The target was protein translation factor SUI1 homolog from Sulfurisphaera tokodaii.

Target sequence: MSDNLCGGLPPEICEQLNKEEQFIKIKVEKRRYGKEVTIIEGLSGSDVELKKIASELKSKLAAGGTVKNGKIELQGDHRERVKELLMKMGYPESNIIIIE

Starting nanobody, numbered sequentially along the chain: ELQLVESGGGLVQAGGSLTVSCAASGRTSVIRFMAWSRQAPGKERELVAGILRSGSLHYADTVKGRFTISRDNAKNTLYLQMNSLKPEDTAMYYCAAVMLSEDPGLGLASYWGQGTQVTVSG

The predicted pose of the binder on its target:
């Protein structure tokens, strides 16, 4: 009876439940020549799913970026805008923290 | 150790109304999603309505506008108000809860009640 983890739920409910269980950190790292990179950690999807999220963020921010080691990297400091965009995608504000 | 007990089922005429209840006890603070599912004889179990911990609601298309799910957090009780009932709504109605497993690596676990029968005649 209790072995139907997400398998019996409609896809949209299962997606939202998964988002509500993720805890996302957004930080900036400084790279060579003073460049900044926004790093998004804590998304638990597959590489395909992360690349899909990254593509949406890159488009909305008009920024370059990539998926690397289970994290999304975006050129520039986009911490506040990334938080806003993730909230619009259904990630709860209380589960998103901006670091530094 | 989470327990779910349904009540309020019964016989009702088509067009009528009925409220079913689900009392939750035990480790209710870790519940992430509660729902009503139903199963008629010879048919697959169907998710009827659900409510996430955030308060977000979901309804099956077959019951939208007729059924209302609600939760009393003080009593840890889930309700389903069913209006404009049809014979096709006849089913065993099950309360379900999805919660975070306390065992590492198990993720989310679902729990089900024993069910309460709703029969719509006419």
């Amino acid at each position: 009876m209790s072995d139907n983890l997400c398998g019996g739920l409609p896809p949209e409910i299962c997606e939202q439940l998964n988002k509500e269980e993720q805890f996302i950190k957004i930080k900036v790292e400084k790279r060579r020549y003073g460049k900044e990179v926004t790093i998004i950690e804590g998304l638990s999807g597959s590489d395909v799913e992360l690349k899909k999220i990254a593509s949406e963020l890159k488009s909305k921010l008009a920024a370059g970026g990539t998926v690397k080691n289970g994290k999304i990297e975006l050129q520039g400091d986009h911490r506040e805008r990334v938080k806003e965009l993730l909230m619009k995608m259904g990630y709860p504000e209380s589960n998103i923290i901006i670091i530094e | 150790e989470l327990q779910l007990v349904e009540s309020g089922g019964g016989l009702v005429q088509a067009g009528g109304s009925l409220t079913v209840s689900c009392a939750a006890s035990g480790r209710t603070s870790v519940i992430r999603f509660m729902a009503w599912s139903r199963q008629a004889p010879g048919k697959e179990r169907e998710l009827v309505a659900g409510i996430l911990r955030s308060g977000s609601l979901h309804y099956a298309d077959t019951v939208k506008g007729r059924f209302t799910i609600s939760r009393d957090n003080a009593k840890n009780t889930l309700y389903l108000q069913m209006n404009s009932l049809k014979p096709e709504d006849t089913a065993m109605y099950y309360c379900a809860a999805v919660m975070l497993s306390e065992d590492p690596g198990l993720g989310l676990a679902s729990y089900w009640g024993q069910g309460t029968q709703v029969t719509v005649s006419g």

All structures and changes in binding described here came from computer predictions, not from measurements.

Round 1 tried F33L+S54H on the nanobody, and the result was neither a better nor a poorer predicted binder than the start. The mutations replaced an aromatic ring in CDR1 with a branched side chain and enlarged a serine in CDR2. Neither design could be placed on the target with confidence, so there were no contacts to interpret. The start remained the running best.

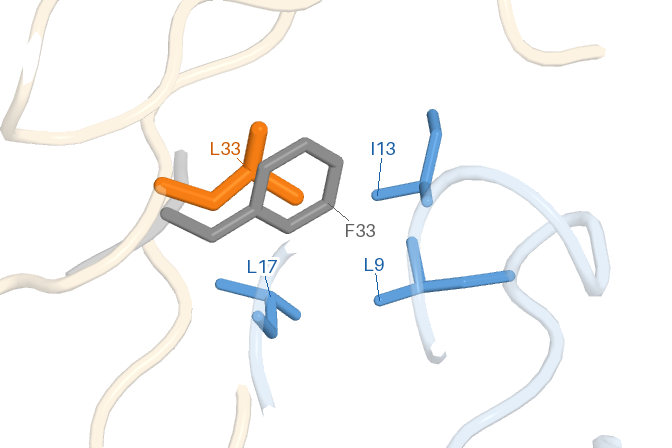
The binder's F33L mutation with target residues L9, I13 and L17, showing the old side chain in gray, the new one in orange and the target's residues in blue. The close-ups each come from a single predicted structure, whose polar contacts are dashed; a bond that most other predictions lack is treated as absent in the text.

In round 2, H58Y+S110I made an equally good predicted binder, or nearly so. A tyrosine in CDR2 and an isoleucine in CDR3 offered more hydrophobic surface, but the nanobody's position on the target stayed uncertain. Both mutations were dropped.

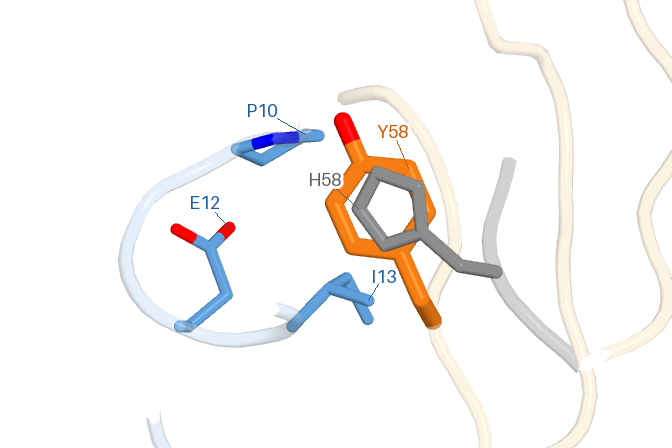
The binder's H58Y mutation with target residues P10, E12 and I13.

Round 3 introduced V30S+L108W and produced a better predicted binder. The nanobody now had a defined place on the target. Its W108, in CDR3, lay against target C6, L17 and E21, hydrogen-bonded to N18, and made a backbone-to-backbone hydrogen bond with L5. Its S30, in CDR1, had no consistent contact. The broad tryptophan ring was therefore the likelier cause, although the mutations were not tested separately. Both entered the running best.

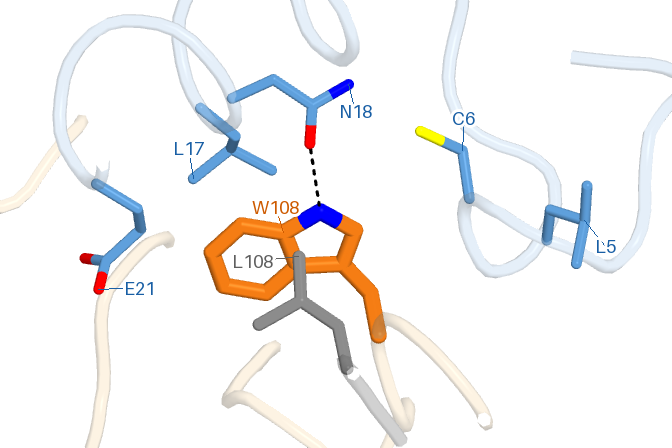
The binder's L108W mutation with target residues L5, C6, L17, N18 and E21.

S54A, in round 4, gave a poorer predicted binder. The binder's S54 had hydrogen-bonded to target E20, whereas alanine hardly reached it. A serine hydroxyl is a good partner for a carboxylate, and its removal probably explained the loss. Contacts also shifted elsewhere: some new packing appeared, but binder W108 lost its hold on target L5 and C6. The serine stayed.

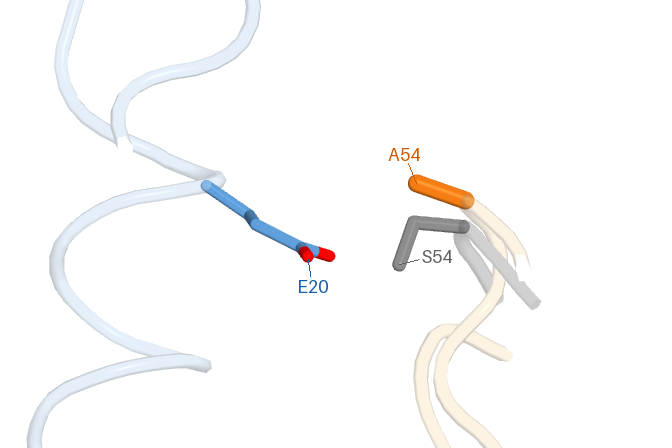
The binder's S54A mutation with target residue E20.

Round 5 tested W108F, a predicted binder on a par with the running best. Phenylalanine preserved the packing against target C6, L17 and E21 and the backbone bond to L5. Having no ring nitrogen, it gave up the hydrogen bond to target N18. This suggested that the aromatic surface mattered more than that bond, though new contacts from binder S54 and H58 may have compensated. Tryptophan was retained.

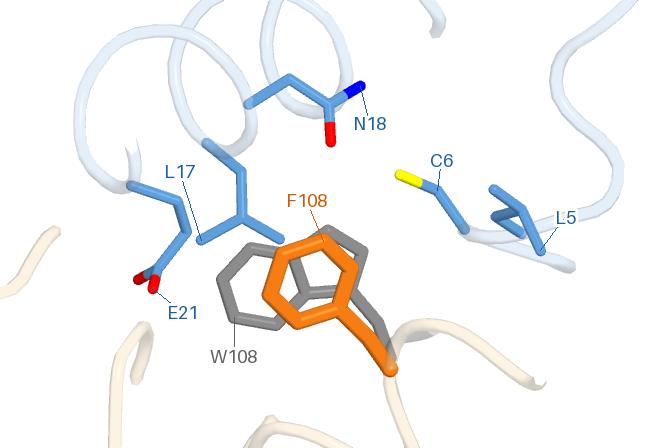
The binder's W108F mutation with target residues L5, C6, L17, N18 and E21.

With L52F in round 6, the nanobody became a better predicted binder. Leucine at this CDR2 position had touched target Q16 and L17, and phenylalanine kept both while extending to I13 and E20. These residues lie on successive turns of a helix, and the larger, flatter side chain plausibly covered that face more fully. Nearby, binder S54 gained a contact with target P92. F52 was carried forward.

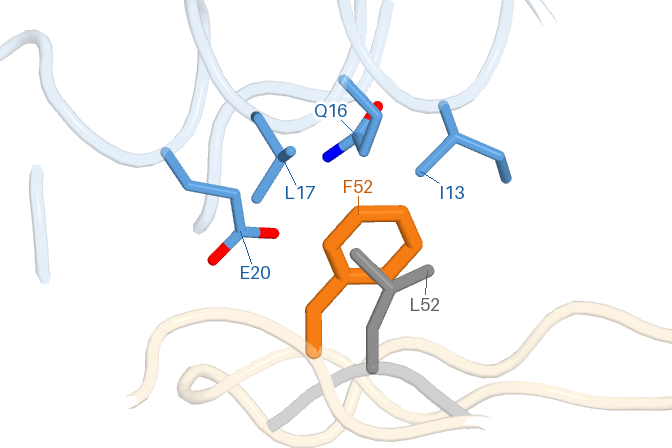
The binder's L52F mutation with target residues I13, Q16, L17 and E20.

Round 7 brought G107K and a predicted binder of much the same standing. The CDR3 glycine had only grazed target L5, while lysine reached target N18 with a hydrogen bond. Meanwhile, binder S54 lost touch with target P92. A surface hydrogen bond competes with water, which may be why this one brought no net benefit. The running best was unchanged.

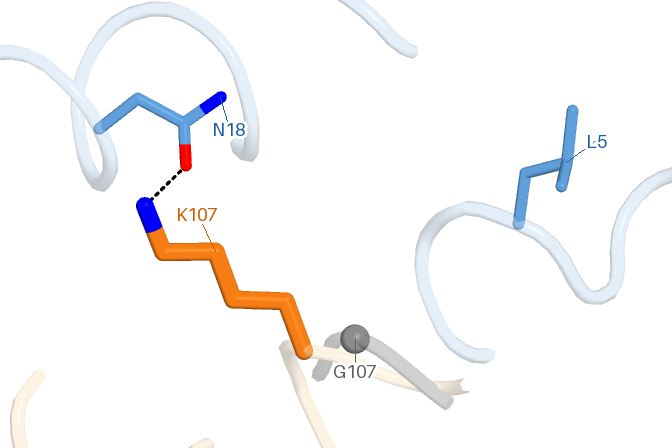
The binder's G107K mutation with target residues L5 and N18.

R32F+S56H came in round 8 and yielded a poorer predicted binder. The binder's R32, in CDR1, had formed a salt bridge with target E21. Phenylalanine rested against target E20 and E21 but offered no positive charge to either. At binder position 56, histidine turned a glancing contact into hydrogen bonds with target Q16 and E20. The missing salt bridge seemed the more likely cost, though the pair left that unproven. Neither mutation was kept.

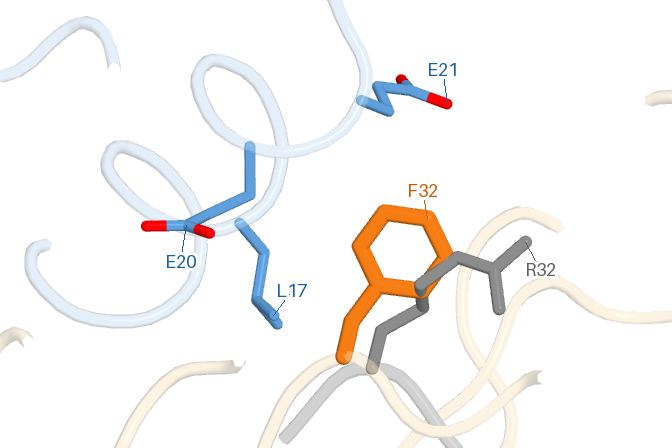
The binder's R32F mutation with target residues L17, E20 and E21.

Round 9 combined H58Y+W108Y+S110M, which was about as good a predicted binder as the running best. The binder's Y58 sat against target I13, as histidine had. Its Y108 contacted target C6 and L17 and bonded to the L17 backbone, giving up tryptophan's contacts with L5, C14, N18 and E21. Its M110 exchanged serine's hydrogen bond to the target G7 backbone for packing against L9. These trades may have cancelled out, and none was adopted.

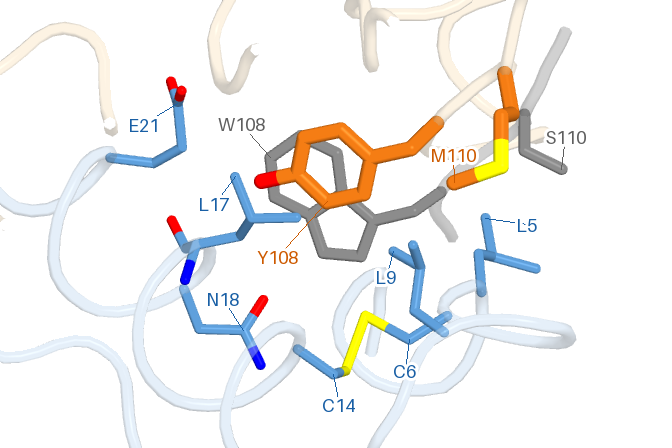
The binder's W108Y+S110M mutations with target residues L5, C6, L9, C14, L17, N18 and E21.

From S56K+L106Y+G107K, in round 10, came a better predicted binder. The binder's K56 lay along target Q16 and hydrogen-bonded to it, and its K107 did the same with target N18. Lysine can do both because it carries an amine at the end of a long hydrocarbon stem. Binder Y106 made no lasting contact, where leucine had just brushed target L5. Since G107K alone had made little difference, the gain presumably needed at least one of its partners, with the contacts pointing to K56. All three joined the running best.

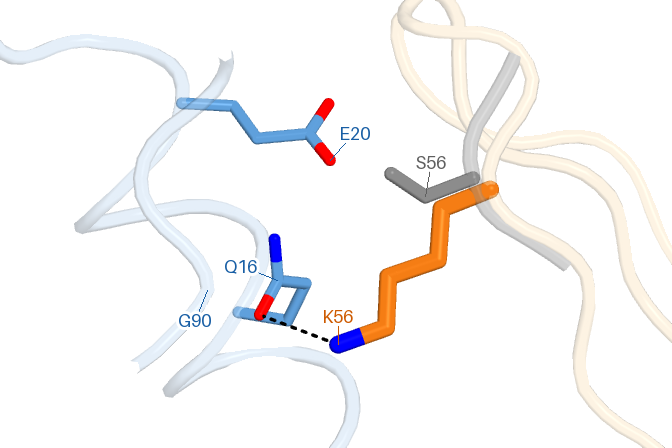
The binder's S56K mutation with target residues Q16, E20 and G90.

Round 11 made the single mutation W108M, leaving a poorer predicted binder. Methionine still touched target L17 and E21 but lost tryptophan's packing against C14 and its hydrogen bond to N18. The binder's neighboring K107 and S110 lost their hydrogen bonds too. As phenylalanine and tyrosine had been tolerated in earlier designs, a rigid ring may have supported this stretch of CDR3 in a way that a flexible chain could not. W108 stayed.

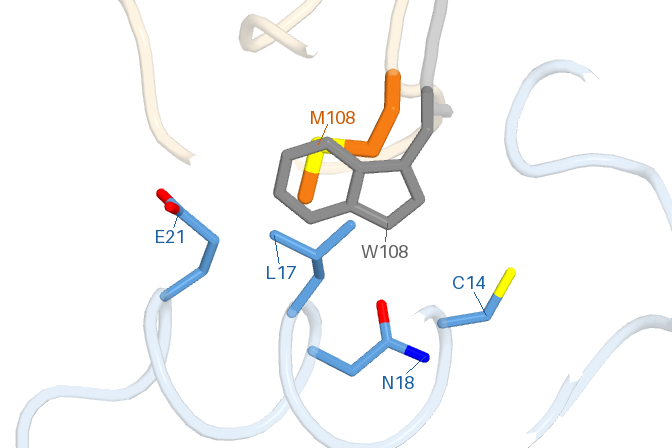
The binder's W108M mutation with target residues C14, L17, N18 and E21.

The round 12 variant, R32L+F33M+F52Y, was a poorer predicted binder than the running best. The binder's L32 touched target E21 without a salt bridge, and its M33 kept target I13 and L17 but no longer reached L9. Its Y52 covered the same residues as phenylalanine. Elsewhere, binder W108 lost target C14 and N18. As in round 8, removing the arginine was a plausible cause, but the other mutations could have contributed. The set was discarded.

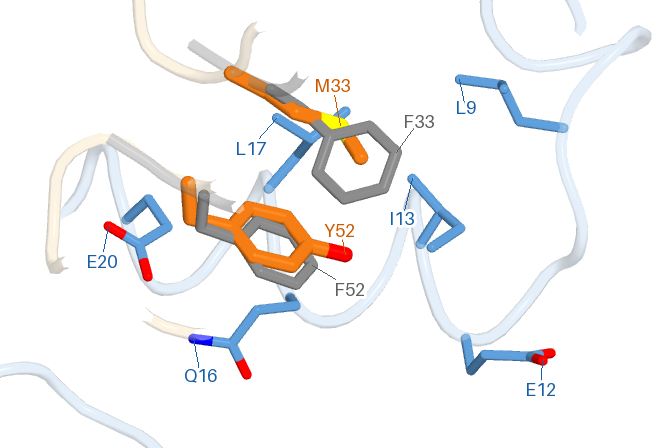
The binder's F33M+F52Y mutations with target residues L9, E12, I13, Q16, L17 and E20.

In round 13, K56L+H58Y+W108F gave a comparable predicted binder. The binder's L56 kept the packing against target Q16 without the hydrogen bond, and its Y58 touched target E12 as well as I13. Its F108 retained target L17 and E21, trading C14 and N18 for C6 and a backbone bond with L5. The result again fitted a preference for a ring at 108, and hinted that lysine's hydrogen bond at 56 was replaceable, at least in this combination. The running best stood.

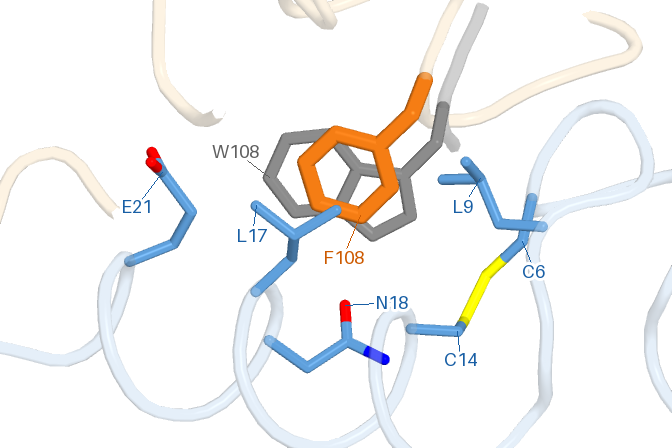
The binder's W108F mutation with target residues C6, L9, C14, L17, N18 and E21.

Round 14 tried H58L+K107N+S110T, and a poorer predicted binder resulted. The binder's L58 scarcely met target I13, against which histidine had packed, and the shorter N107 lost lysine's hydrogen bond and packing with target N18. Binder T110 moved its hydrogen bond from the backbone of target G7 to that of C6 and added contact with L9. The gains along this target loop apparently did not offset the losses along the helix, though no single mutation could be blamed. None was kept.

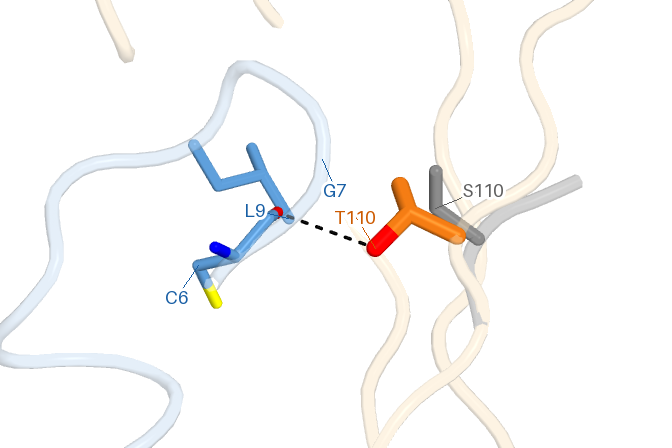
The binder's S110T mutation with target residues C6, G7 and L9.

The best design overall was the one from round 10, carrying V30S+L52F+S56K+L106Y+G107K+L108W. It was a far better predicted binder than the start, with moderate confidence in its modelled interface.

Final sequence: ELQLVESGGGLVQAGGSLTVSCAASGRTSSIRFMAWSRQAPGKERELVAGIFRSGKLHYADTVKGRFTISRDNAKNTLYLQMNSLKPEDTAMYYCAAVMLSEDPGYKWASYWGQGTQVTVSG

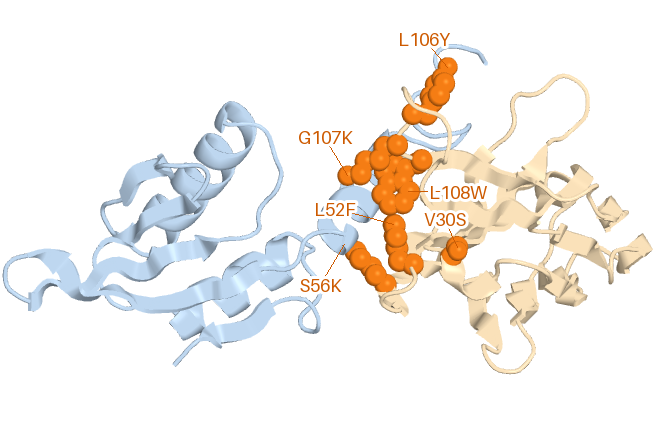
The whole final complex, with the target in pale blue, the binder in pale orange and the side chains that differ from the start as orange spheres.

The predictions favored aromatic side chains against the target's helical surface around I13 and L17, supplied by binder F33, F52 and W108. Phenylalanine outdid leucine at 52, while at 108 it served about as well as tryptophan. The binder's L47, H58 and V98 filled out this patch, and its S110 and W112 met the target loop at G7 and L9.

Around that core, the predictions favored partners for the target's polar side chains: binder R32 for the charge of target E21, the small hydroxyl of binder S54 for target E20, and long side chains at binder 56 and 107 to reach target Q16 and N18. The clearest things to avoid were removing the hydroxyl at 54 and replacing the ring at 108 with methionine. Losing the positive charge at 32 also looked unfavorable, as did leucine at 58 alongside asparagine at 107, but that evidence came only from combined mutations.